Engineer: The target is acireductone dioxygenase from Pseudomonadaceae: MSSLSVHLNTSPELPNKVLNHADDIASTLAAVGIDYRRLELPQALRPGCEDSEFDAAYGLWLQALMGEQGYVCQELFNLQRNHPQKLELRARHLDEQVQAKASAWLFIGGFAQLNVHLDGYVYVLQGERGDLLTLPGGTRHWFDLGEEPHVLALRLSQQEEAPERSGDDIASRFPRLGE

The starting design is a 94-residue minibinder: PAELRLELKDGRAVRERDRRNEEEGESPEERRERYRAFFLRVLRWMIRYILQAIRSGESSREEIREAIRVLLEFIRIRRRDPGDVFAFEFGPGR

The predicted pose of the binder on its target:
């Protein structure tokens, strides 16, 4: 089940709110301008699937979605616990970062943690299959694959440039996935 | 002052959708482990919240007793259905 916890950015260890109903997650995030919805996905796929299998199941569907929403770049996270680059990939996304244009996070299989820092709060989503989270440009965030990753997810972006680090070490003060 | 609020929600439709998604992508064991992990994480937060309220001295005995009652209710409900849907608020944060 997907879950959201809401923390004051000064109180990482104890949330103000914990939700595991999609309607509650959606309404809470909408109040701060973050779109959350659950999608019906074209096909079941698991972390560790082949690239060709992903392309066959999702290629046309994703191309249409990206065209409709203006996404020009995608990054696929397809990891199991034995992934040879899991530490590097985790470290690349684990610090707080931001980009000028909008992005979205689509969860297809497994789970991971997406953290959104906004209005003095950190919104911690443990995302699962069917979750789509859309971040407006300028939204500070970080993504946690965990020490033993098991995820099939996509980051979609309206810009080709990678996000920049915010310069804030806030992510180091928040609980990691699995803690 | 300490204030835990728990709202139990009917999650049947959500559980059916999640079950359908599980059949398509996630093993039943992986999902059950995440439900257990969620329960334990919330339980640890509730305990931490109550302990901080006691240590601060800012909450009355009655407020502390009420928070403990909510904790025990959460434990009892979880025993019936580990997939139950909840909304929790940990006041007075905001």
């Amino acid at each position: 089940m997907s879950s959201l916890s809401v923390h004051l950015n000064t109180s990482p260890e104890l949330p103000n709110k914990v939700l595991n109903h999609a309607d509650d997650i959606a309404s809470t995030l909408a109040a701060v301008g973050i779109d959350y919805r659950r999608l019906e996905l074209p096909q079941a796929l698991r972390p560790g699937c082949e690239d060709s299998e992903f392309d066959a199941a999702y290629g046309l569907w994703l191309q249409a979605l990206m065209g409709e929403q203006g996404y020009v770049c995608q990054e696929l996270f397809n990891l199991q616990r034995n992934h040879p680059q899991k530490l590097e990939l985790r470290a690349r996304h684990l610090d707080e970062q931001v980009q000028a244009k909008a992005s979205a996070w689509l969860f297809i299989g497994g789970f991971a943690q997406l953290n959104v820092h906004l209005d003095g709060y950190v919104y911690v989503l443990q995302g699962e299959r069917g979750d789509l989270l859309t971040l407006p440009g300028g939204t500070r965030h970080w993504f946690d694959l965990g020490e033993e990753p098991h995820v099939l997810a996509l980051r979609l972006s309206q810009q080709e440039e990678a996000p920049e680090r915010s310069g804030d070490d806030i992510a180091s003060r928040f609980p990691r996935l699995g803690e | 002052p300490a204030e835990l609020r728990l709202e139990l929600k009917d999650g049947r439709a959500v559980r059916e959708r999640d079950r359908r998604n599980e059949e398509e992508g996630e093993s039943p064991e992986e999902r059950r482990e995440r439900y257990r992990a969620f329960f334990l994480r919330v339980l640890r937060w509730m305990i931490r919240y109550i302990l901080q309220a006691i240590r601060s001295g800012e909450s009355s005995r009655e407020e502390i007793r009420e928070a403990i009652r909510v904790l025990l209710e959460f434990i009892r409900i979880r025993r019936r259905d580990p997939g139950d849907v909840f909304a929790f608020e940990f006041g007075p944060g905001r």

Where do they meet?

Analyst: All structures and binding changes here are computed predictions, not measurements. The binder's second strand pairs with the target's backbone at Asn16, Val18 and Asn20. Its second helix lays Phe38 and Trp45 over the neighbouring target surface, around Leu14, Pro15 and Val18. Its first helix and the following loop face target Arg38, Arg46 and Arg129.

Engineer: The first mutant combines Lys9Ala and Glu24Gln. Binder loop residue Lys9 touches target His21 and salt-bridges Asp24, while Glu24, in the first helix, touches target Ala44 and salt-bridges Arg129. What happens?

Analyst: A large predicted loss. Ala9 only grazes His21, and Gln24 still hydrogen-bonds to Arg129. Losing both salt bridges is the likely cause, though their shares cannot be separated here.

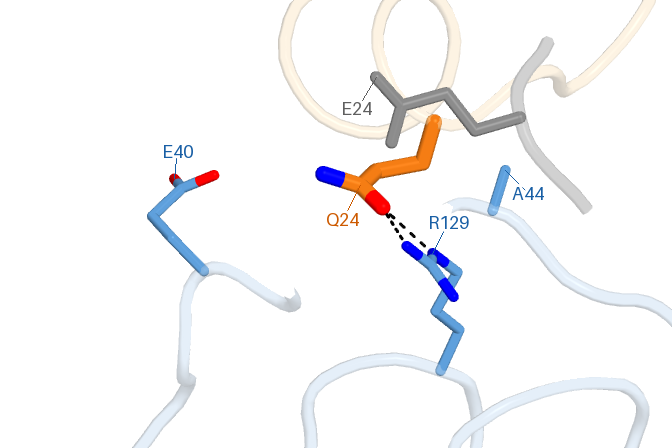
Glu24Gln near target Glu40, Ala44 and Arg129, with the old side chain gray, the new one orange and target residues blue. The close-ups each come from a single predicted structure, whose polar contacts are dashed; the text follows the consensus of the predictions, so the two can differ.

Engineer: What about Phe88Tyr? This strand residue rests against target Val18 and pairs with its backbone.

Analyst: Computed binding goes down. Tyrosine keeps both interactions, so the contacts don't explain it. Perhaps the added hydroxyl is poorly accommodated in nonpolar surroundings.

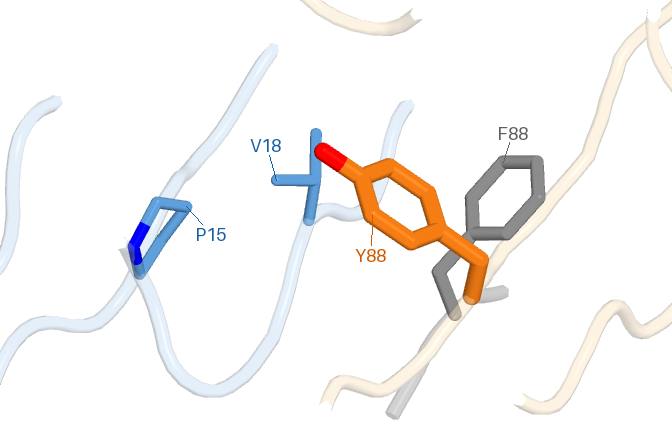
Phe88Tyr beside target Pro15 and Val18.

Engineer: And Gly93Asp, at a loop position that just brushes target Asn16?

Analyst: The prediction is about the same. Aspartate finds no lasting partner, which suggests this end of the binder contributes little.

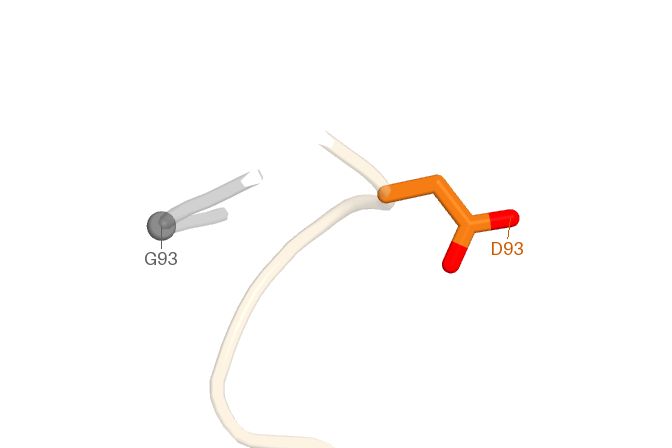
Gly93Asp, with the old binder overlaid on the new pose and no target residue close enough to draw.

Engineer: Take Phe38Asn with Trp45Tyr, in the second helix. Phe38 covers target Met1, Ser3, Val18 and Asn20. Trp45 covers target Ser5, Leu14, Pro15 and Val18, and hydrogen-bonds to the Glu13 backbone.

Analyst: The modelled interaction gets much weaker. Asn38 hardly reaches the target. Tyr45 contacts target His7, Pro15 and Val18 but lacks the Glu13 bond. Together, the smaller, more polar side chains probably bury this patch less well.

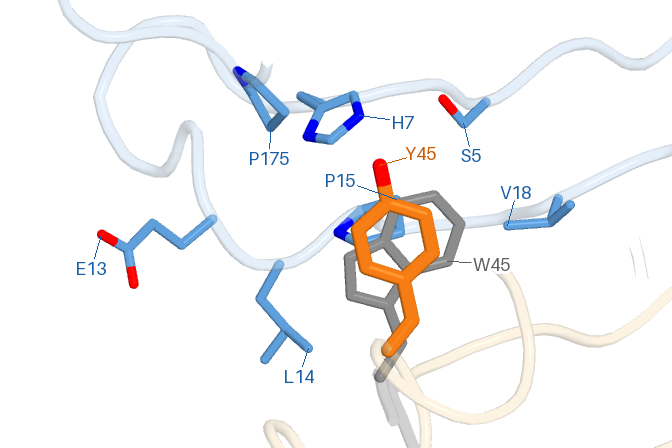
Trp45Tyr among target residues including His7, Glu13, Pro15 and Val18.

Engineer: How does Asn21Gln fare? In the first helix, Asn21 lightly touches target Arg38 and Arg129.

Analyst: Computed binding holds level. The longer amide makes no stable contact, so apparently little is given up or added.

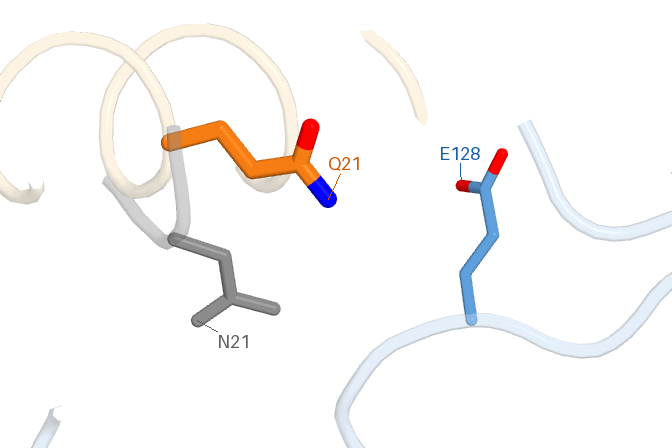
Asn21Gln near target Glu128, with the old binder overlaid on the new pose.

Engineer: Binder Arg41, in the second helix, hydrogen-bonds to target Ser3 and Gln126. What does Arg41Phe do?

Analyst: That mutant is far less likely to bind, by the model. It cannot be placed reliably on the target, so its contacts are unknown. A rigid ring with no hydrogen-bonding groups plausibly suits this polar spot badly.

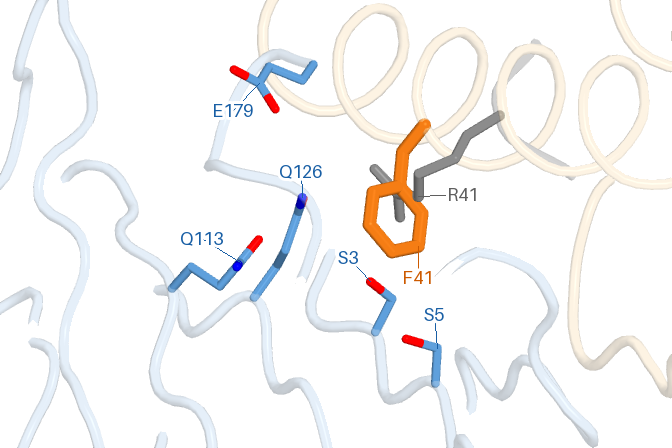
Arg41Phe with target Ser3, Ser5, Gln113, Gln126 and Glu179.

Engineer: Next are Val14Asp and Glu26Ser together. Val14, in the first helix, skims target His21, and Glu26, in the following loop, skims target Arg46.

Analyst: A predicted gain, and this mutant replaces the start as the incumbent. Asp14 packs against His21 and hydrogen-bonds to it, despite the like charge of target Asp23 nearby. The backbones of binder Ser26 and Glu23 bond to Arg46, which loses its salt bridge to binder Glu30. The new hydrogen bonds may explain the gain, but neither change is isolated.

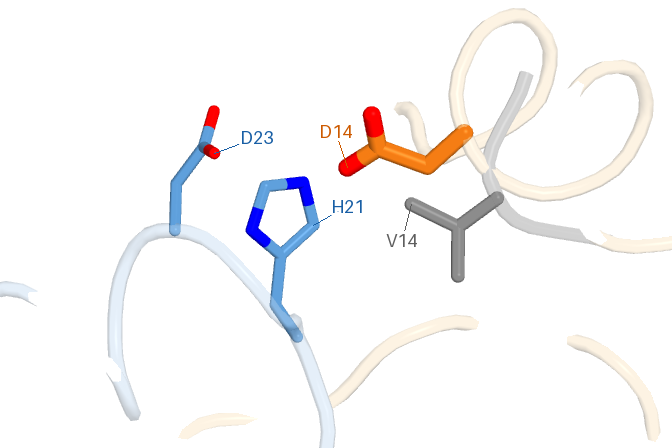
Val14Asp beside target His21 and Asp23.

Engineer: On that incumbent, what about Asp18Glu? This first-helix aspartate forms a salt bridge with target Arg38.

Analyst: There is no appreciable predicted difference. Glu18 only grazes target Ala22 and Arg38, so that bridge appears dispensable.

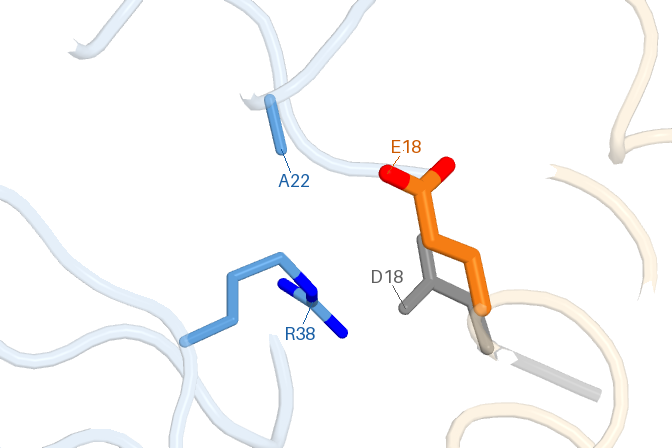
Asp18Glu near target Ala22 and Arg38.

Engineer: Now Phe38Thr with Trp45His. Both original rings lie over target Val18, with Phe38 extending to Met1 and Trp45 to His7 and Leu14.

Analyst: The pair is expected to hurt. Thr38 scarcely meets target Met1 and Ser3, and His45 keeps only Pro15. Binder Val42 now contacts Val18, but apparently cannot replace the broad cover of two large rings.

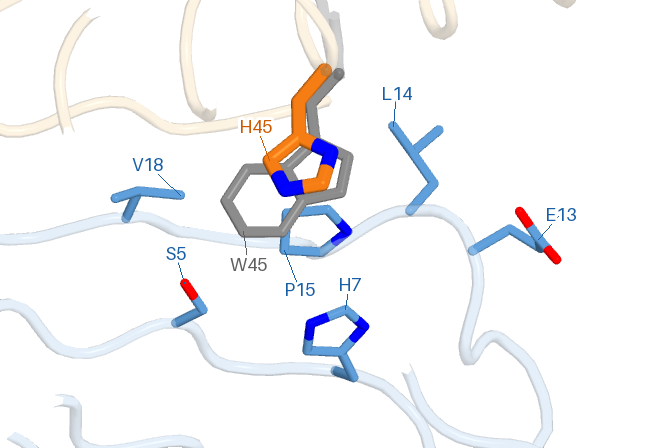
Trp45His with target Ser5, His7, Glu13, Leu14, Pro15 and Val18.

Engineer: Does Ser27Asp matter? This loop serine makes marginal contact with target Arg46.

Analyst: The modelled interaction is essentially unchanged. Asp27 remains at the fringe of Arg46 and forms no salt bridge. Opposite charges can be neighbours without pairing.

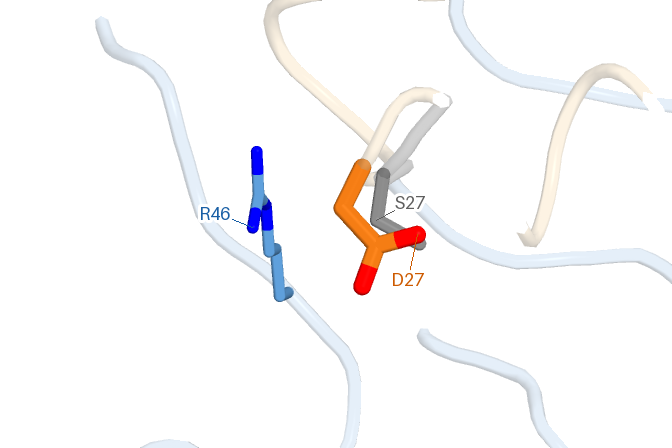
Ser27Asp near target Arg46.

Engineer: What about Glu24Phe? The first-helix glutamate lies against target Ala44 and Arg129, pairing with the arginine's charge.

Analyst: Computed binding stays about level. Phenylalanine touches both residues, and its packing may offset the missing bridge. This hints that Lys9Ala mattered in the first mutant, although the background and the replacement at position 24 differ.

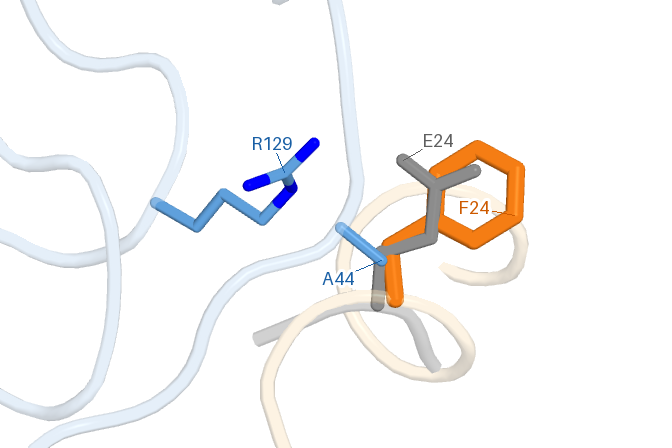
Glu24Phe beside target Ala44 and Arg129.

Engineer: Consider Arg41Gly with Phe86Lys. In the incumbent, Arg41 only brushes target Gln126 and Glu179. Strand residue Phe86 rests on target Asn20 and pairs with its backbone.

Analyst: A predicted loss. Gly41 has no steady partner, and Lys86 trades the Asn20 bonds for a salt bridge with target Asp24. Lost strand pairing could be responsible, as could glycine loosening the helix.

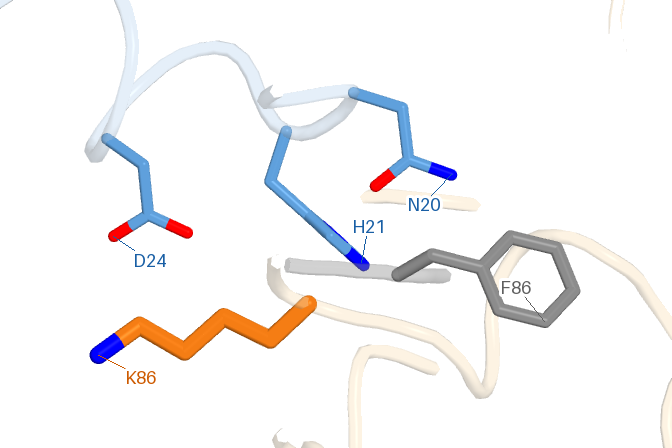
Phe86Lys near target Asn20, His21 and Asp24.

Engineer: And Arg48His? From the second helix, Arg48 holds target Glu13 through a salt bridge and a hydrogen bond to its backbone.

Analyst: It is about as likely to bind, by the model. Histidine makes only glancing contact with target Glu13 and Leu14, so the arginine's bonds seem to add little.

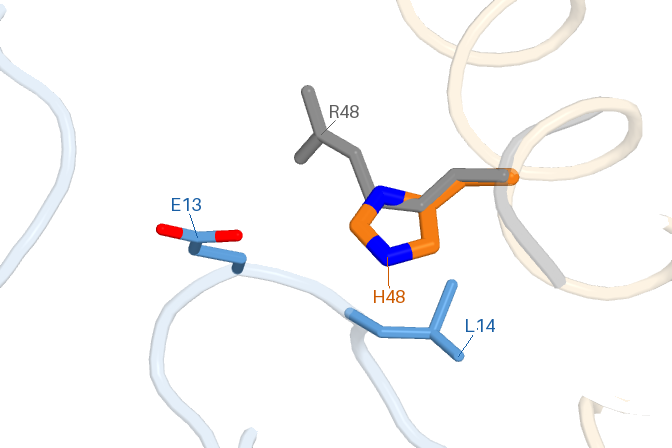
Arg48His beside target Glu13 and Leu14.

Engineer: In the same helix, what of Arg44Lys with Trp45Phe? Arg44 just reaches target Glu179, while Trp45 spans the patch around target Pro15 and bonds to Glu13.

Analyst: The prediction hardly moves. Phe45 retains target Pro15 and Val18, Lys44 hydrogen-bonds to the Glu179 backbone, and binder Arg41 gains a bond to target Ser5. A smaller nonpolar ring may suffice while Phe38 is present, or the new bonds may compensate.

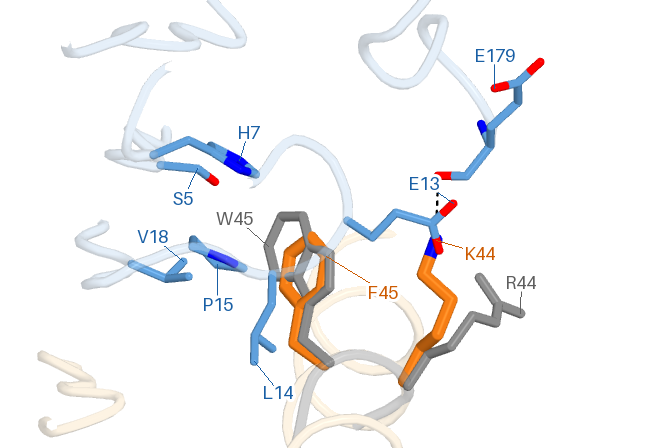
Trp45Phe and Arg44Lys with target residues including Pro15, Val18 and Glu179.

Engineer: How about Asp84Ala? Asp84 sits in the loop before the second strand, in faint contact with target Asn20.

Analyst: Computed binding goes up, making this the incumbent. The Ala84 backbone hydrogen-bonds to Asn20, and binder Lys9 and Arg41 gain packing against target His21 and Gln126, respectively. Removing the charge may help the loop settle. Asp84 makes the same backbone bond in the starting design, so that bond alone is an incomplete explanation.

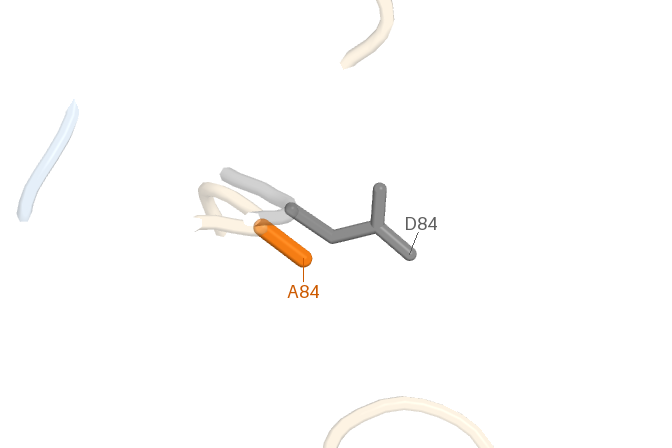
Asp84Ala, with no target residue near enough to be shown.

Engineer: With Ala84 carried forward, what does Phe86Val do? Here the Phe86 backbone bonds to target Asn20.

Analyst: It is neutral in the model. Valine keeps that bond and generally suits strands, so the aromatic ring seems unnecessary.

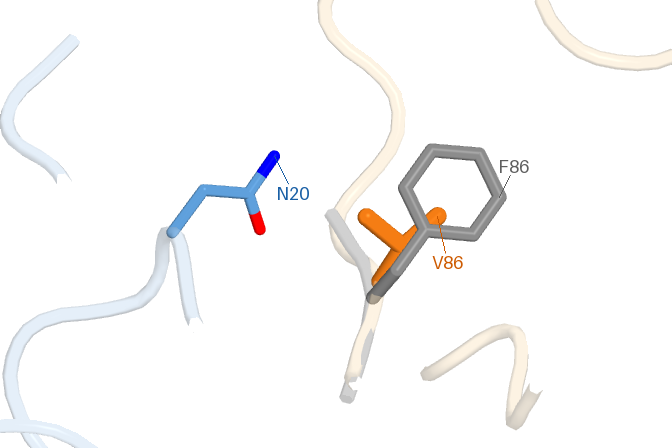
Phe86Val beside target Asn20.

Engineer: And Ser26Asp, in the loop where serine's backbone bonds to target Arg46?

Analyst: The modelled interaction gets stronger, and this mutant becomes the incumbent. The local contacts don't explain why: Asp26 loses the Arg46 bond and sits near the like charge of target Glu128. Elsewhere, binder Asp14 gains contacts with target Met1 and His21, so a shift of the first helix may be responsible.

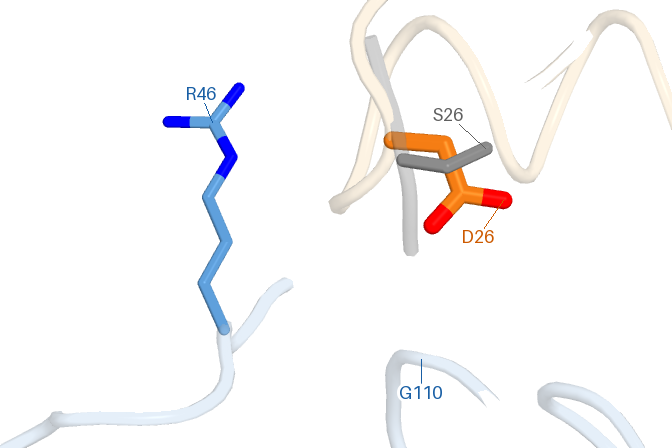
Ser26Asp with target Arg46 and Gly110.

Engineer: What about Phe86Asn with Glu89Met, both in the second strand? Phe86 pairs with the backbone of target Asn20, and Glu89 grazes target Asn16 and Lys17.

Analyst: Computed binding drops sharply. Asn86 touches target Leu19 and hydrogen-bonds to Asp24 and Asn20, but loses the backbone-to-backbone pairing. Met89 touches target Pro15 and pairs with the Asn16 backbone. As with lysine, a polar side chain at 86 may draw the strand out of position, though Glu89Met could share the blame.

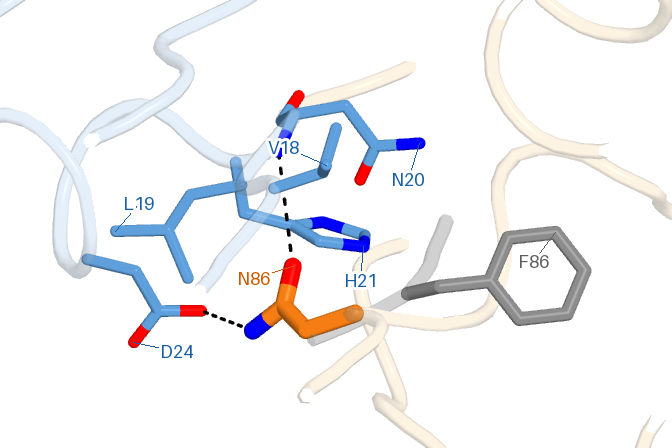
Phe86Asn among target Val18, Leu19, Asn20, His21 and Asp24.

Engineer: Which design comes out best overall?

Analyst: The incumbent carrying Val14Asp, Glu26Asp and Asp84Ala relative to the start. It shows a large predicted gain, with a confidently modelled interface: PAELRLELKDGRADRERDRRNEEEGDSPEERRERYRAFFLRVLRWMIRYILQAIRSGESSREEIREAIRVLLEFIRIRRRDPGAVFAFEFGPGR

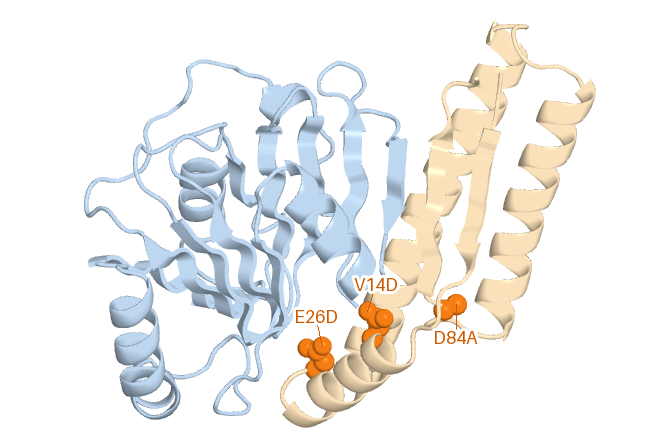
The final complex, with the target pale blue, the binder pale orange and side chains that differ from the start as orange spheres.

Engineer: So what does this target want from a binder?

Analyst: The predictions favor a strand whose positions 86, 88 and 90 pair with target Asn20, Val18 and Asn16. Phenylalanine or valine serves at 86, phenylalanine is preferred to tyrosine at 88, and alanine to aspartate at 84. Alongside, they favor large nonpolar rings at binder 38 and 45 over the Val18 patch, and arginine at 41 facing target Ser3 and Gln126.

Around that core, they favor aspartate at binder 26, and probably Asp14 by target His21 and Lys9 by target Asp24, although those two never change alone. The salt bridges from binder 18, 24 and 48 each appear replaceable. The model disfavors phenylalanine at 41, making both 38 and 45 smaller and more polar, and combinations that exchange strand pairing at 86 for polar side-chain contacts.